Engineer: The target is a winged helix-turn-helix transcriptional regulator from Arcobacteraceae.

Target sequence: MKNDTSCLRTEINEELIENERKEISKLNDVFIKEAKIFSLLGSEVRLKIVYLLLKHEKLCVCDISDMIKMKQSPVSQHLRKLKDAGIFISKREGLQINYYISSSYKSELKKLFNFI

Starting binder: MKVTKEQLLEMAVEKGENMAREIIAAGGFQRRHWGLVLEAYWDLAKEHKEDLTDDEIDEGFDVFVERFEEIIEELENQ

Co-folded model of the target and the binder:
């Protein structure tokens, strides 16, 4: 019995191929943005932080530090990464800096954490 | 203005020392001050984000925190 390892495509559907090339190109910025978000959320620590801010609306670095049992400085580095990506925002409120999930991402992140 | 990693580290040491001295002079360092202290470094680093890698900025952060804590400890023991 002969294995047919050649492509079974006896004709090229150039219209389909070109259409999908155009669609992927049109969505390229979306793919780049979503890939960055998934990369950031591929951290157990950052997932815990996002979960906490979905639940509590706002937290300062000390609250997060206590809740996940991590020193303030590494927590601050995680918060900066989330803030730089636009997932979090921060506000100075009196003598504290409080962190929030950006309104742009809140609905999407709630859906992502629906397993809880 | 473009800066090198070495210049960032020097700025981080100076910032850490100045913040610590200012907070002690203002009545002492308390845990609730951490947010403002850490944000001061991120604000400084943000001005040079285009000149430096994330790893270099993170190294400056570690230097800043270390110097800040050193000065706080020194002044509280006087």

Analyst: All structures and outcomes here are computed predictions, not measurements.

Engineer: What happens with leucine in place of the binder's Arg31 and glutamate in place of Asp58?

Analyst: Arg31 contacts target Cys62 and Asp66, while Asp58 pairs with target Arg80. The mutant ranks lower. It has no reliable pose, but leucine cannot keep arginine's salt bridge, which may contribute.

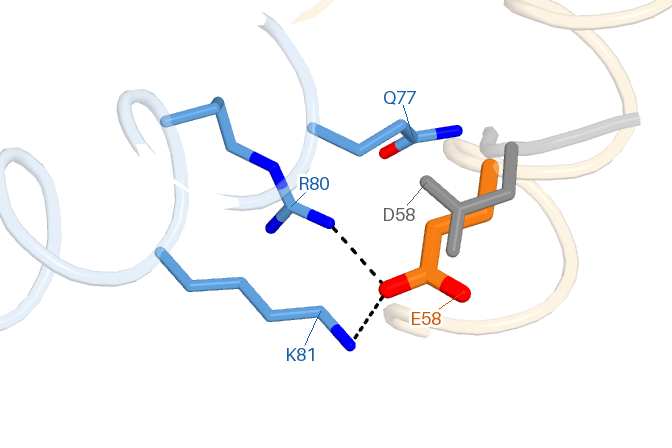
Glutamate in place of Asp58 near target Arg80, with the old side chain gray, the new orange and target residues blue. Only one of the repeated predictions is pictured each time, with dashes for its possible hydrogen bonds; the description keeps to bonds found in a majority of the models.

Engineer: And arginine in place of both Glu39 and Lys49, with methionine in place of Val65?

Analyst: On the target, Glu39 contacts Lys83, Ile97 and Tyr99, Lys49 pairs with Asp84, and Val65 touches Ser73. Predicted affinity falls sharply. The pose is uncertain, though target Lys83 might repel Arg39.

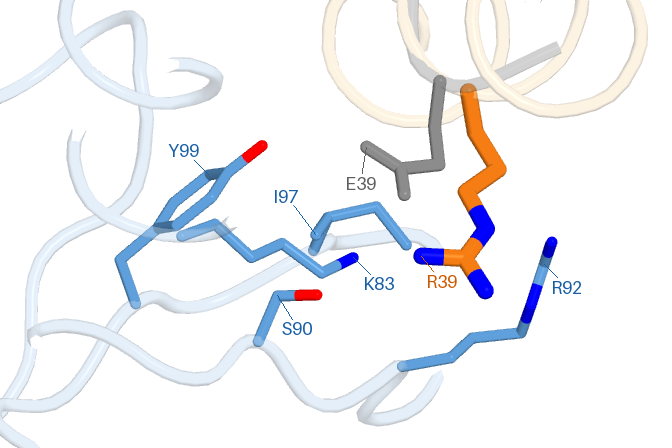
Arginine in place of Glu39, overlaid on the parent's pose near target Lys83 and Tyr99.

Engineer: What about tyrosine in place of Leu36 and isoleucine in place of Glu39?

Analyst: Leu36 lies against target Arg92, Leu95 and Ile97, and Glu39 bonds to target Lys83 and Tyr99. This mutant ranks far lower, with no dependable pose. Added bulk or lost polar bonds could be responsible.

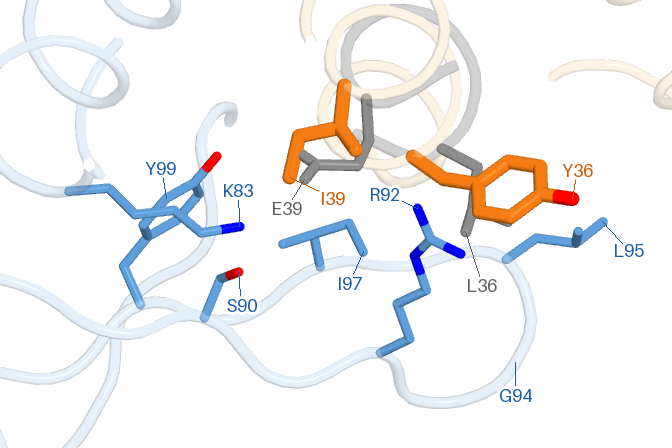
Tyrosine in place of Leu36 and isoleucine in place of Glu39, near target Lys83, Leu95 and Ile97.

Engineer: Histidine in place of Arg32 and phenylalanine in place of Leu38?

Analyst: Arg32 grazes target Leu95, and Leu38 rests on target Gln72 and Ser76. Predicted binding is greatly improved, and this becomes the parent. Phe38 keeps those contacts and adds target Val61 and Ser73, while His32 stays peripheral and some contacts with target Cys62 disappear. The larger ring probably fills the surface better, though it is never tried alone.

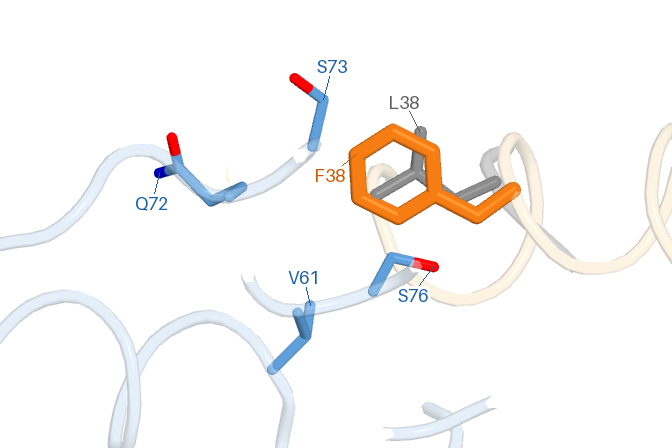
Phenylalanine in place of Leu38, beside target Val61, Gln72, Ser73 and Ser76.

Engineer: How about serine in place of Leu36, arginine in place of Glu39 and leucine in place of Asp58?

Analyst: Leu36 covers the target's Leu95 patch, while Glu39 and Asp58 pair with its Lys83 and Lys81. A much weaker binder is expected. No trustworthy pose emerges, but losing a nonpolar contact and both acids plausibly hurts.

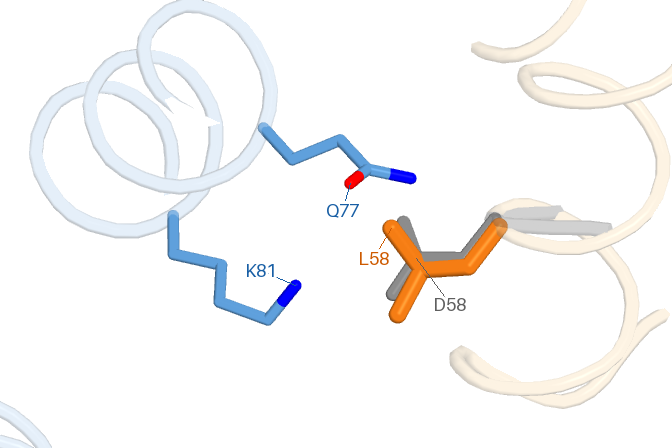
Leucine in place of Asp58, overlaid on the parent's pose near target Gln77 and Lys81.

Engineer: Serine in place of Glu39, tyrosine in place of Trp42 and aspartate in place of Phe61?

Analyst: On the target, Glu39 meets Lys83, Trp42 spans Ser76, Gln77 and Arg80, and Phe61 covers Ser73 and Gln77. The mutant is far inferior by the score. Tyr42 adds hydrogen bonds, but Ser39 lacks the salt bridge and Asp61 hardly reaches the target. The new bonds apparently cannot offset those losses.

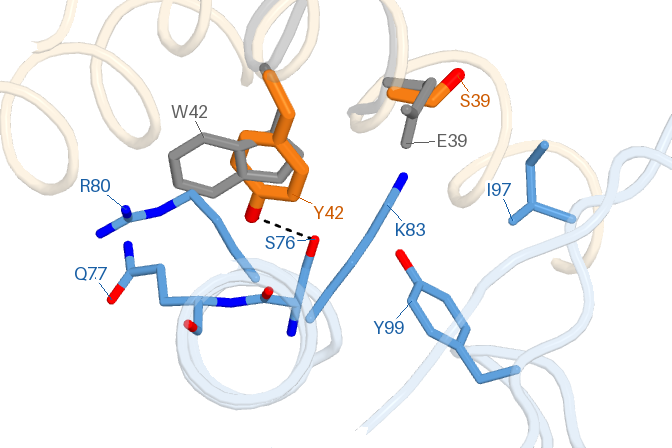
Tyrosine in place of Trp42 and serine in place of Glu39, near target Ser76, Arg80 and Lys83.

Engineer: Lysine in place of Glu6, arginine in place of His32 and alanine in place of Lys46?

Analyst: Only His32 brushes the target, at Cys62 and Leu95. Predicted binding is essentially unchanged. The restored Arg32 is also marginal, suggesting that Phe38 drives the earlier gain.

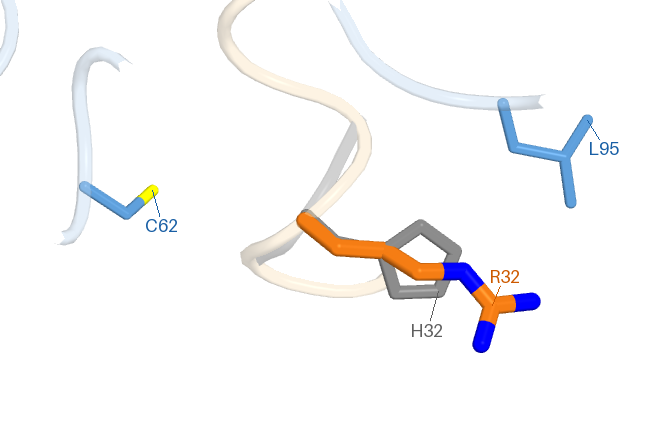
Arginine in place of His32, near target Cys62 and Leu95.

Engineer: What of methionine in place of Leu36 and asparagine in place of Asp54?

Analyst: Leu36 touches target Arg92, Leu95 and Ile97, and Asp54 skims target Lys36. Predicted affinity falls. Met36 retains only Leu95 and Asn54 has no lasting contact, so leucine's branched shape may fit better.

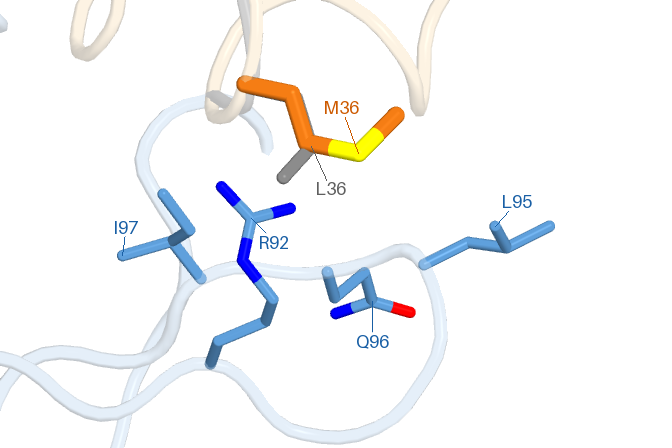
Methionine in place of Leu36, beside target Arg92, Leu95 and Ile97.

Engineer: Glutamate in place of Gln7 and aspartate in place of Asn18?

Analyst: Both sit in the first helix without steady target contact. The ranking hardly moves, probably because the new acids find no partners either.

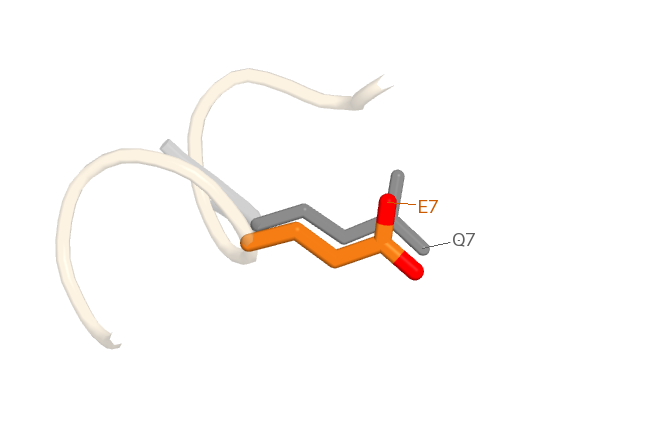
Glutamate in place of Gln7, with no target residue nearby.

Engineer: Glutamate in place of Met19, asparagine in place of His33 and aspartate in place of Lys46?

Analyst: None of the old residues consistently touches the target. Predicted affinity rises, and all three replacements enter the parent. Asp46 pairs with target Arg80, which may outweigh its closeness to target Asp84 and the loss of Lys49's bridge to that acid. Binder Arg31 also gains a backbone hydrogen bond to target Gln72, so credit remains uncertain.

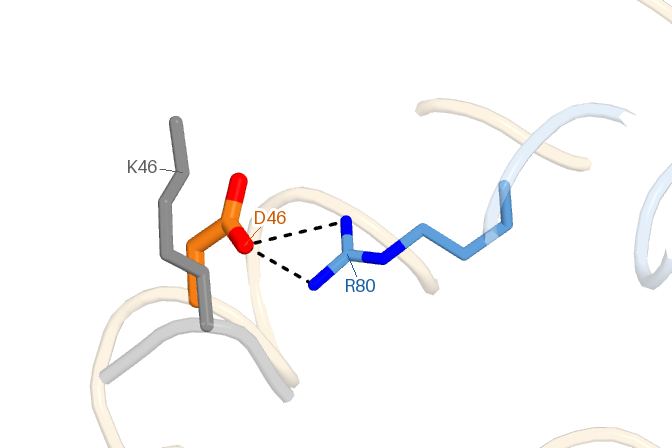
Aspartate in place of Lys46, beside target Arg80.

Engineer: And histidine in place of Arg31, lysine in place of Trp42 and glutamate in place of Asp46?

Analyst: Arg31 bonds to target Asp66 and Gln72, while Trp42 and Asp46 both meet target Arg80. Predicted binding is greatly reduced, and the pose is unresolved. Trading a broad ring for a positive charge beside Arg80 is one possible cause.

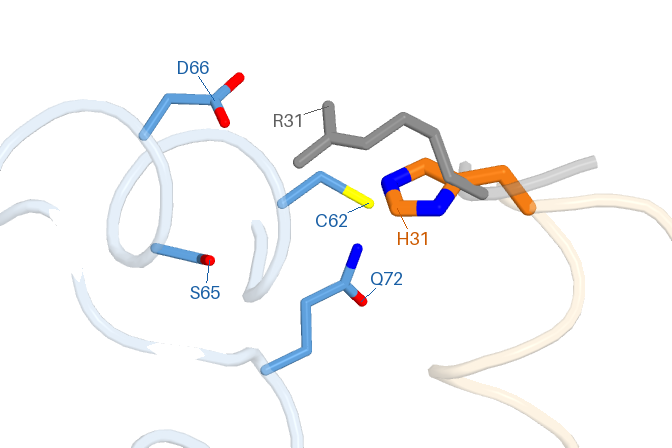
Histidine in place of Arg31, near target Asp66 and Gln72.

Engineer: Proline in place of Lys5 and arginine in place of Glu22?

Analyst: Neither old residue has a stable target partner. The mutant ranks about level with the parent, presumably because both positions remain outside the interface.

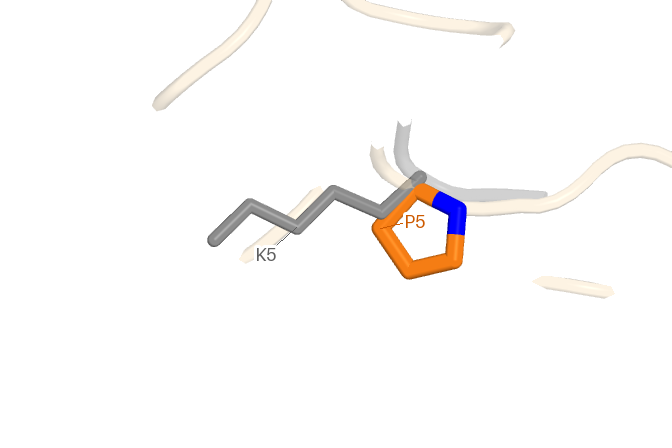
Proline in place of Lys5, with no target residue nearby.

Engineer: What about tryptophan in place of Lys49 and threonine in place of Phe61?

Analyst: Lys49 sits near the target's like-charged Arg80, and Phe61 lies over its Ser73 and Gln77. This is expected to be a weaker binder. Trp49 makes only glancing contact, while Thr61 hydrogen-bonds to both of the ring's partners. Even this polar patch may prefer aromatic cover.

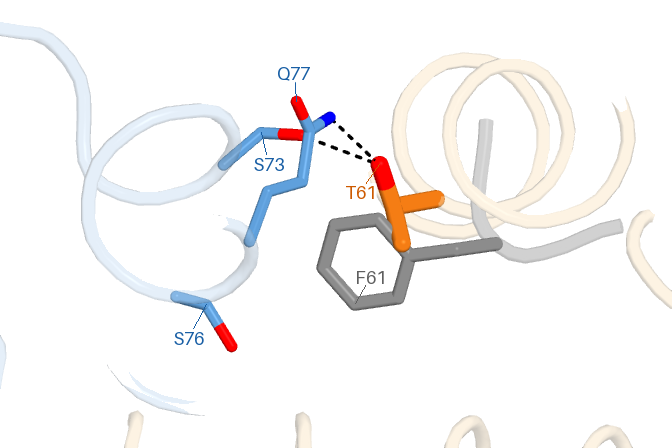
Threonine in place of Phe61, near target Ser73 and Gln77.

Engineer: Valine in place of Leu36, proline in place of Asp46 and leucine in place of Phe61?

Analyst: The old residues meet the target's Leu95 patch, Arg80 and Ser73 patch, respectively. Predicted affinity drops steeply. Val36 loses target Leu95 and Pro46 loses the salt bridge, while Leu61 keeps phenylalanine's partners. Proline may also distort the second helix.

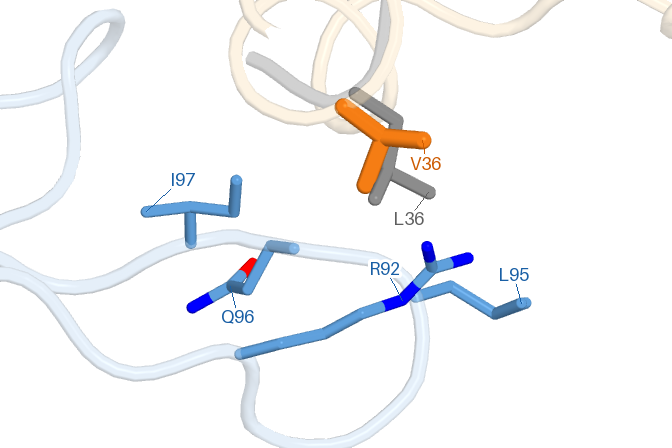
Valine in place of Leu36, near target Arg92, Leu95 and Ile97.

Engineer: Arginine in place of Glu22 and glutamine in place of Glu39?

Analyst: Glu22 has no regular partner, and in this parent Glu39 only rests on target Ile97. Predicted binding holds about steady. Gln39 keeps that contact, so the charge seems dispensable here.

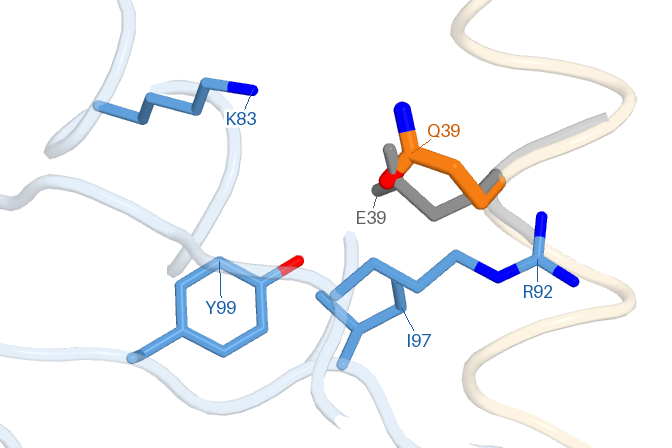
Glutamine in place of Glu39, near target Lys83 and Ile97.

Engineer: Lysine in place of Glu6 and valine in place of Ile23?

Analyst: Both lie off the interface. The mutant is comparable by the score. Neither new residue engages the target, and binder Asp54 loses its bridge to target Lys36, suggesting that this pair matters little.

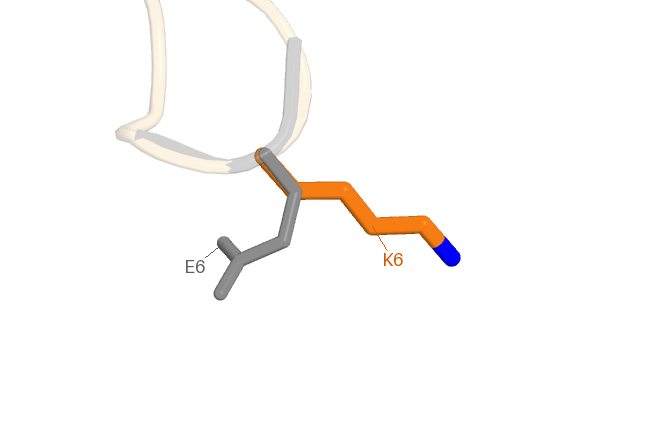
Lysine in place of Glu6, with no target residue nearby.

Engineer: Lysine in place of Ala25 and glutamine in place of Glu39?

Analyst: Ala25 makes no lasting contact, and Glu39 touches target Ile97. Predicted affinity is about the same, probably because Gln39 preserves that packing and Lys25 stays clear.

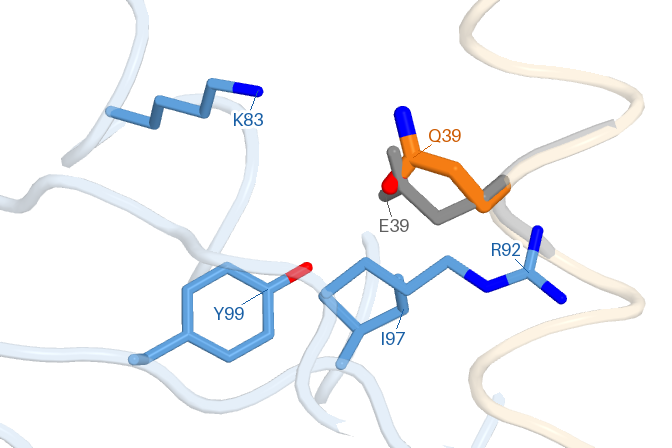
Glutamine in place of Glu39, near target Ile97 and Tyr99.

Engineer: Which design comes out best overall?

Analyst: The parent carrying Glu19, His32, Asn33, Phe38 and Asp46, which ranks far above the start: MKVTKEQLLEMAVEKGENEAREIIAAGGFQRHNWGLVFEAYWDLADEHKEDLTDDEIDEGFDVFVERFEEIIEELENQ

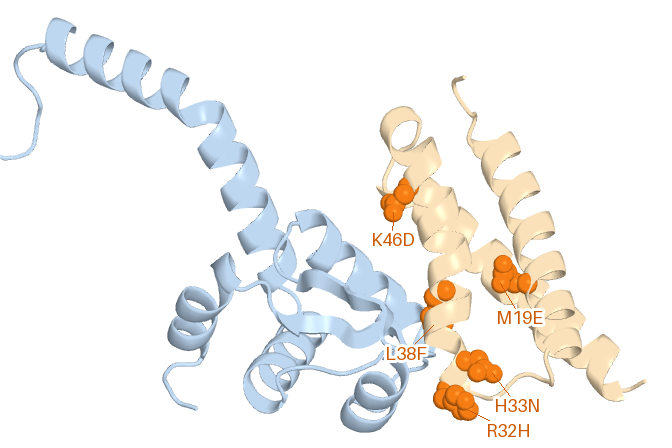
The final complex, with the target pale blue, the binder pale orange and the changed side chains as orange spheres.

Engineer: What does this target want from a binder?

Analyst: The predictions favor broad packing from the binder's second and third helices. That means aromatic rings at 38, 42 and 61 over the target's Gln72 to Arg80 stretch, and leucine at 36 against its Arg92, Leu95 and Ile97. Around these, they favor matched charges, with binder Arg31, Asp46 and Asp58 facing target Asp66, Arg80 and Lys81. Position 39 accepts glutamate or glutamine, and the first helix tolerates varied replacements.

They disfavor mutants with positive charge at 39 or 42, small polar residues at 61, proline at 46, or the substitutes tried for Arg31 and Leu36. Those replacements all come with others, so each individual preference is an inference.